The target is a GAF domain-containing protein from Sphaerotilaceae.

Target sequence: MICAPYPEDEAWRLDTLQRHGLLSESHDPFLDALTLTVARSFRVPISAVSFIDRDRQFFKAITGLAVRETARSCSFCAHVLWWPEPLVVLDTRQDERFSGNPLVVDAPHIRFYAGAPIHLNGVCLGSLCVIDHRPHADFDDAQIRMLKGAASAVEERLIQMAAVRS

Starting binder: MSEEEEELKRELVEKFSELVDTALELLAMVSGEDNPRLARALEEFLRDVFSQFREMIEELMRRIRRRRRRRRRR

The two are predicted to dock like this:
């Protein structure tokens, strides 16, 4: 397993999460509905809006798993913090970054992941992702565009949520 | 034989109906707000979603036609 490196501006990134209350346990109905739509659109069991905190991955919204957080060290989404493009892992068992990952070798047995970065104030906070228990043969340009479109909707919602708190 | 076709159609209708239901819920949440950027982002996402669903329907119809042609050749 290869853990994601920390971005250069980690302190500012964490401050952005705290300043706008994005790690609140409260559910956002729009983000909840969006993850359900995304999961159905990609025909996968799991979709999430994930924020990467100091030591944990926090799911602001998630469809298909009854968990609110994981360790940051096993997060797939943490890999997009310093990477400007969507991360696509067609088969986790064929990727040296993830084949030994606890979320792959143990429950929930992740075999496929695709995540697009989500930003607020120019800072990447995490991703909008889709996850499956089975590997996928491909993830084409139309699917990438669709995933990025969902991530853009998340970003606009985050701007709205941040404005309400100010 | 018709049974297999009916099951495929039933599955397609169910998946389409579920997707439409969630898309309408998202649109309803945005329609009461003055947030044109969110509305635009959602519209673009949903346009891509339904375009992909249309391609899936076309592929299923192609598979059904190929199976019917094979059976007629017997």
């Amino acid at each position: 397993m290869i853990c994601a490196p920390y971005p250069e501006d980690e302190a500012w990134r964490l401050d952005t999460l705290q300043r706008h209350g994005l790690l609140s346990e409260s559910h956002d109905p729009f983000l909840d509905a969006l993850t359900l739509t995304v999961a159905r659109s990609f025909r996968v069991p799991i979709s999430a809006v994930s924020f990467i905190d100091r030591d944990r991955q926090f799911f602001k919204a998630i469809t298909g798993l009854a968990v609110r957080e994981t360790a940051r060290s096993c997060s797939f989404c943490a890999h997009v913090l310093w990477w400007p493009e969507p991360l696509v892992v067609l088969d986790t068992r064929q990727d040296e970054r993830f084949s030994g990952n606890p979320l792959v070798v143990d429950a929930p047995h992740i075999r496929f992941y695709a995540g697009a970065p989500i930003h607020l104030n120019g800072v990447c906070l995490g991703s909008l992702c889709v996850i499956d228990h089975r590997p996928h043969a491909d993830f084409d340009d139309a699917q990438i565009r669709m995933l990025k479109g969902a991530a853009s909707a998340v970003e606009e919602r985050l701007i709205q949520m941040a404005a309400v708190r100010s | 034989m018709s049974e297999e076709e009916e099951e495929l159609k039933r599955e397609l209708v169910e998946k389409f109906s579920e997707l439409v239901d969630t898309a309408l819920e998202l649109l309803a949440m945005v329609s009461g707000e003055d947030n044109p950027r969110l509305a635009r982002a959602l519209e673009e996402f949903l346009r891509d979603v339904f375009s992909q669903f249309r391609e899936m329907i076309e592929e299923l119809m192609r598979r059904i036609r190929r199976r019917r042609r094979r059976r007629r050749r017997r």

All structures and outcomes here are computed predictions, untested by experiment.

## Trial 1: A23R

Does A23R tend to improve or spoil binding to the target? It is predicted to spoil it badly. On the binder's first helix, A23 only grazes target T37. Arginine finds no lasting partner, although binder L19 gains contact with target R40. The long, charged side chain may fit poorly here.

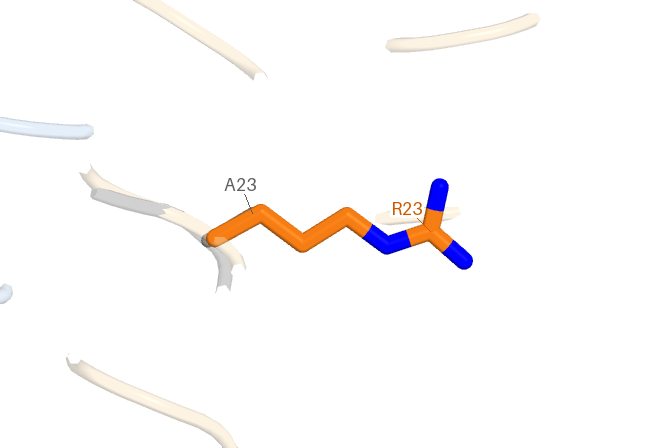
A23R, with the old side chain gray and the new one orange; target residues, blue in close-ups, are too distant to appear here. Dashes in these pictures mark polar contacts in a single prediction; some don't hold up in repeat predictions, and the text doesn't count them.

## Trial 2: Q52F

Does Q52F leave the design binding better or worse than the running best? Neither; predicted binding is about equal. On the second helix, Q52 rests against target M146. Phenylalanine keeps that contact and adds target Q143, but binder D48 loses touch with M146. The starting design stays.

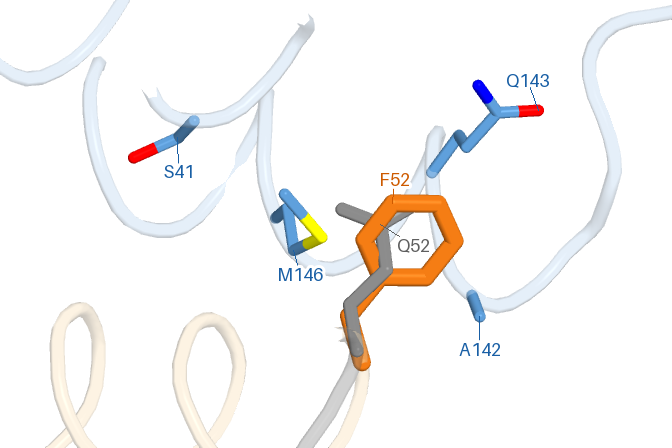
Q52F beside target S41, A142, Q143 and M146.

## Trial 3: L38K

Does L38K weaken or strengthen the binder's grip? It greatly weakens the modelled grip. L38, on the second helix, nestles against target F30, A153 and E156; with lysine, the binder cannot be placed reliably. Burying a charge against the nonpolar F30 and A153 probably costs more than the acidic E156 could repay.

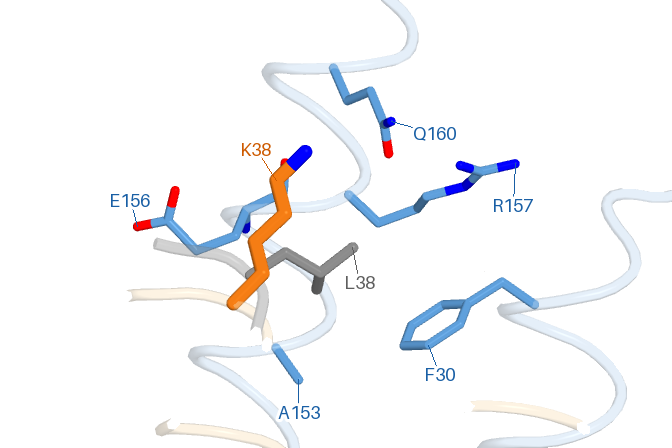
L38K overlaid on the earlier pose, with target F30, A153, E156, R157 and Q160.

## Trial 4: T22S

Does T22S make this a weaker binder? It is predicted to be stronger, in fact, and becomes the running best. T22, on the first helix, lies against target L36, T37 and R40 and hydrogen-bonds to T37. Serine preserves all this, adding a backbone hydrogen bond with T37 and a hydrogen bond to R40. Shedding threonine's methyl group may allow a closer fit.

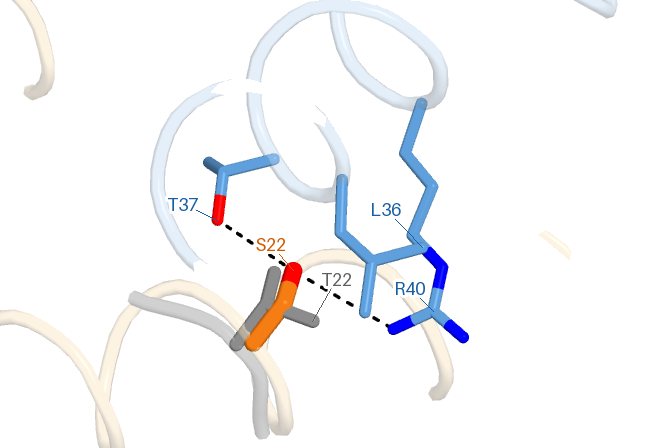
T22S with target L36, T37 and R40.

## Trial 5: A23S, L46V, Q52K

Do A23S, L46V and Q52K together improve or spoil binding? They spoil predicted binding severely. The binder sits differently: positions 23 and 46 both used to skim target T37, but now S23 brushes target M146 and V46 rests on M146 and G149. Binder position 52 loses its hold on M146. No single mutation can be blamed for the shift.

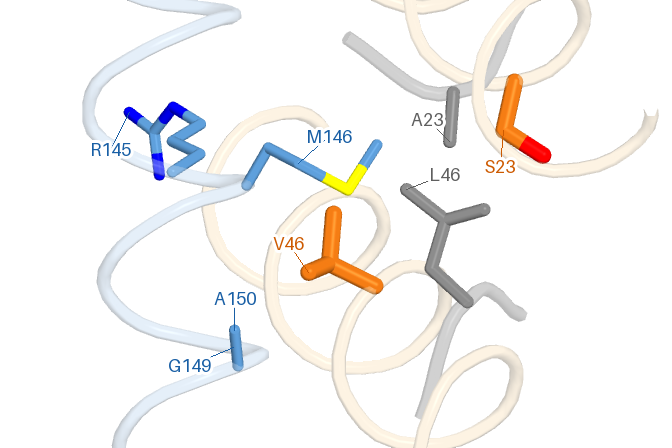
L46V and A23S near target R145, M146, G149 and A150, with the old binder overlaid on the new pose.

## Trial 6: Q52L

Is binding better or worse than the running best with Q52L? Neither; it is computed to be about equal, and glutamine stays. Leucine leans on target M146 just as glutamine does, which suggests that this contact does not need the amide group.

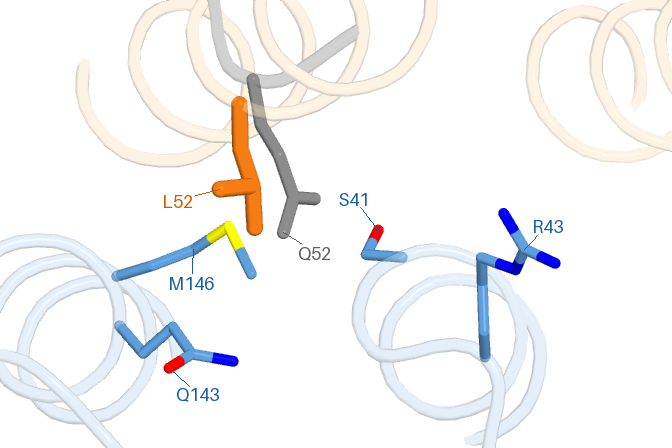
Q52L with target S41, R43, Q143 and M146.

## Trial 7: L26Y, D48W, Q52W

Do L26Y, D48W and Q52W weaken or strengthen the grip? They are predicted to weaken it sharply. Beforehand, binder L26 fits among target F30, A33, L34 and T37, D48 skims target R145 and M146, and Q52 rests on M146. Afterward, no dependable binding pose emerges. The bulky aromatics may overcrowd the interface, though their separate effects are unknown.

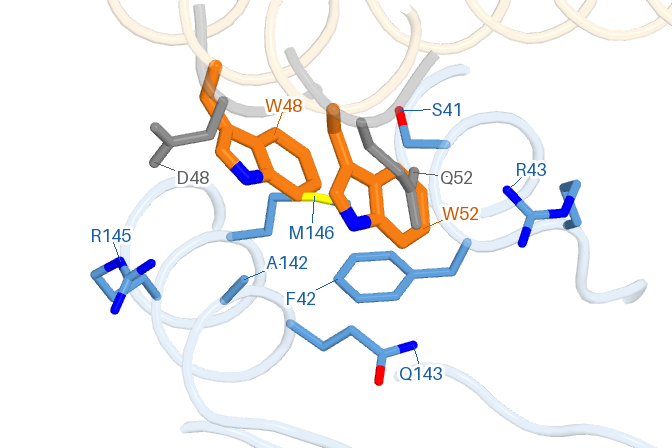
Q52W and D48W overlaid on the earlier pose, near target residues including S41, F42, R145 and M146.

## Trial 8: K15D

Is the binder weaker with K15D? No, it is modelled as stronger, and the mutation is carried forward. K15, on the first helix, has no stable target contact, whereas aspartate forms a salt bridge with target R43. Binder F53 also settles against target S41 and R43. Turning a positive charge negative near an arginine plausibly explains the gain.

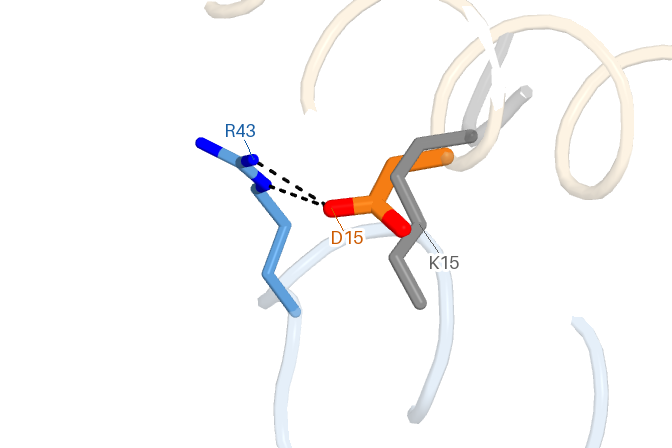
K15D with target R43.

## Trial 9: D15E, Q52N, R72D

Do D15E, Q52N and R72D tend to improve or spoil binding? They seem to do neither in the prediction, and none is kept. Binder E15 maintains the salt bridge to target R43, N52 still meets target M146, and position 72 has no steady partner either way. Elsewhere, binder F45 gains target L34, while V49 loses target M146 and F53 loses target S41 and R43.

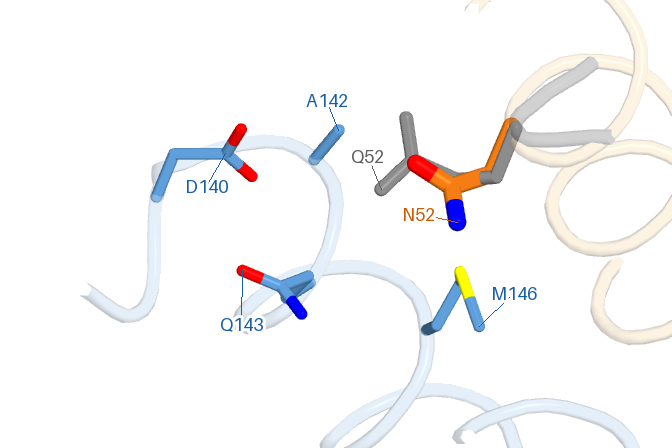
Q52N with target D140, A142, Q143 and M146.

## Trial 10: E18K

Does E18K leave binding better or worse than the running best? Expected binding looks about equal, so glutamate stays. Either residue lies against target R40 and shares a backbone hydrogen bond with it. Neither interaction requires a negative side chain, which may be why the charge reversal is tolerated.

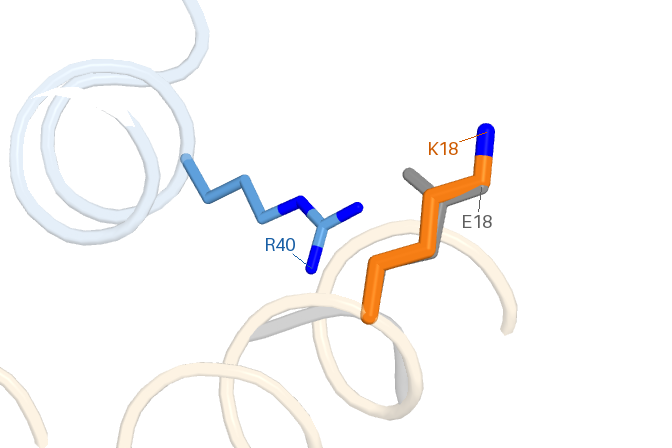
E18K with target R40.

## Trial 11: L19Y, R37D, D48W

Do L19Y, R37D and D48W loosen or tighten the grip? They loosen the predicted grip greatly. Binder Y19 keeps leucine's contacts with target R40 and S41, adding T37 and a hydrogen bond to S41. W48 reaches target S41, F42 and M146 but gives up aspartate's salt bridge to R145. R37D replaces a salt bridge to target E156 with a meeting of like charges.

Binder D15 also loses its bridge to target R43, while E18 trades its earlier contacts with target R40 for a salt bridge. The disrupted charge pairs probably outweigh the new contacts, though no mutation is tested alone.

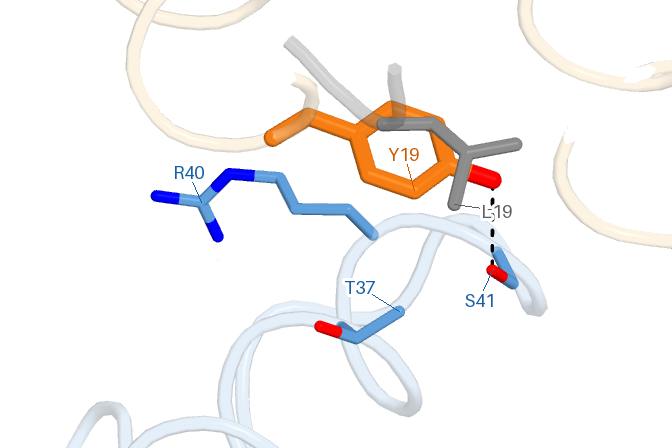
L19Y with target T37, R40 and S41.

## Trial 12: L8E, E33L, Q52H

Do L8E, E33L and Q52H make a weaker binder? They make a stronger one by prediction, and all join the running best. Binder position 8 has no steady target contact before or after. E33 merely brushes target Q160, whereas L33 rests on target F30 and R157 and makes a backbone hydrogen bond with Q160. H52 keeps target M146 and adds Q143.

Binder N35 also gains packing against target Q160, and L38 against target R157. Extra nonpolar cover for F30 is a plausible benefit, but the credit belongs to the combination.

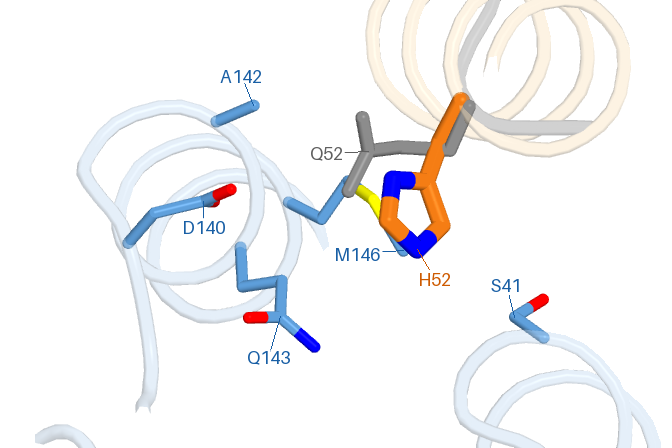
Q52H with target S41, D140, A142, Q143 and M146.

## Trial 13: V49L

Does V49L tend to improve or spoil binding? It tends to spoil modelled binding. V49, on the second helix, spans target S41 and M146; leucine retains only S41, although binder F45 gains target L34. The M146 contact also disappears in trial 9 without an overall penalty, so leucine's size or shape may be the real difficulty.

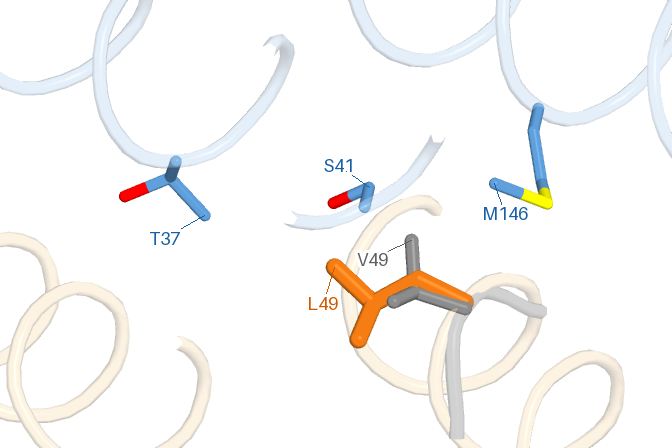
V49L with target T37, S41 and M146.

## Trial 14: N35S

Does the design bind better or worse with N35S? Neither; predicted binding roughly matches the running best, which stands. In the loop between the binder's helices, N35 touches target Q160 and hydrogen-bonds to it. Serine keeps the contact without the bond, suggesting that the bond contributes little.

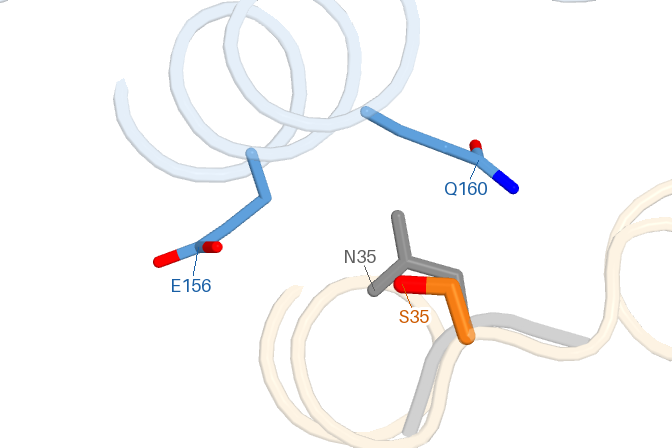
N35S with target E156 and Q160.

## Trial 15: M29L

Does M29L weaken or strengthen the grip? The computed grip is essentially unchanged, and methionine stays. M29, on the first helix, covers target P29, F30 and A33. Leucine misses A33, but its nonpolar contact with P29 and F30 apparently suffices.

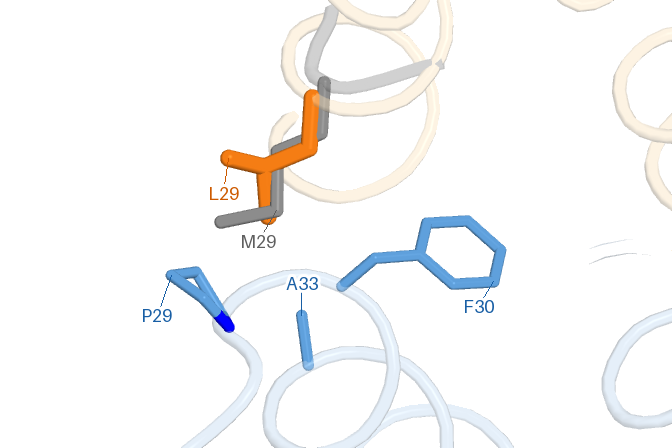
M29L with target P29, F30 and A33.

## Trial 16: L12I, E18K, V49A

Is the binder weaker with L12I, E18K and V49A? It is predicted to be about equivalent, and none is adopted. Binder position 12 still skims target R43, and position 18 keeps its contacts with target R40. A49 scarcely reaches valine's target partners, S41 and M146, and binder S22 loses its backbone hydrogen bond with target T37. New contacts from binder A41 to target S152 and binder F45 to target S41 may compensate.

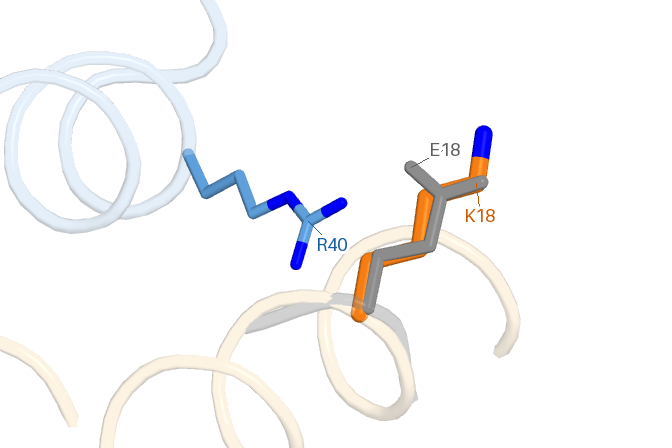
E18K beside target R40.

## Trial 17: L12E

Does L12E improve or spoil binding? It is expected to spoil it. L12, on the first helix, only grazes target R43. Glutamate forms a salt bridge with that arginine, while binder H52 loses contact with target Q143. These contacts do not readily explain the decline.

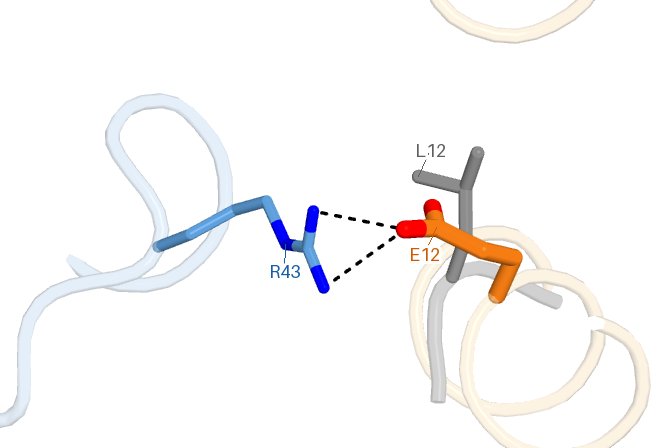
L12E with target R43.

## Trial 18: L12R

Does L12R leave binding better or worse than the running best? Worse, according to the prediction. Arginine turns leucine's faint contact with target R43 into a closer one between positive charges, and binder F53 loses target S41. Repulsion cannot explain the glutamate result too. Since either charge fares worse and isoleucine is tolerated in combination, position 12 may simply prefer a hydrophobic side chain.

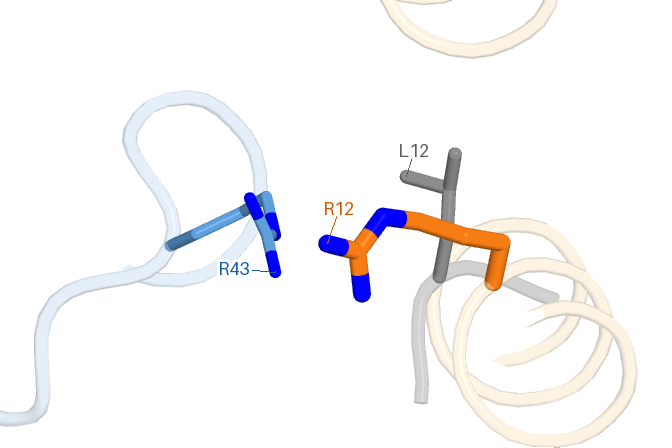
L12R with target R43.

## What this target wants

The best design comes from trial 12 and carries L8E, K15D, T22S, E33L and Q52H. It is predicted to bind far better than the start, with a confidently modelled interface.

Final binder: MSEEEEEEKRELVEDFSELVDSALELLAMVSGLDNPRLARALEEFLRDVFSHFREMIEELMRRIRRRRRRRRRR

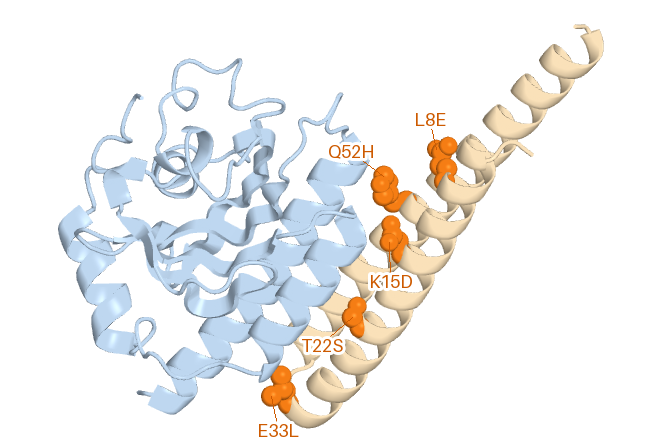
The final complex, with the target pale blue, the binder pale orange and side chains that differ from the start as orange spheres.

The predictions favor a hydrophobic core shared between the binder's helices. Binder L26, M29, L33 and L38 surround target F30, while F45 covers target V38, M146, G149 and A150, and a compact V49 sits by target S41 and M146. At binder position 22, a small, hydrogen-bonding serine suits target T37 better than threonine does.

Around this core, the predictions favor complementary charges: an acid at binder position 15 for target R43, R37 for target E156, and D48 for target R145. Binder positions 18, 35 and 52 are more forgiving.

They disfavor lysine at binder position 38, arginine at 23, leucine at 49 and either charge at 12, as well as the combinations that bring bulky aromatics to 48 and to 19 or 26. A new salt bridge or extra contact is no guarantee of better predicted binding, so judge each alongside what the mutation takes away.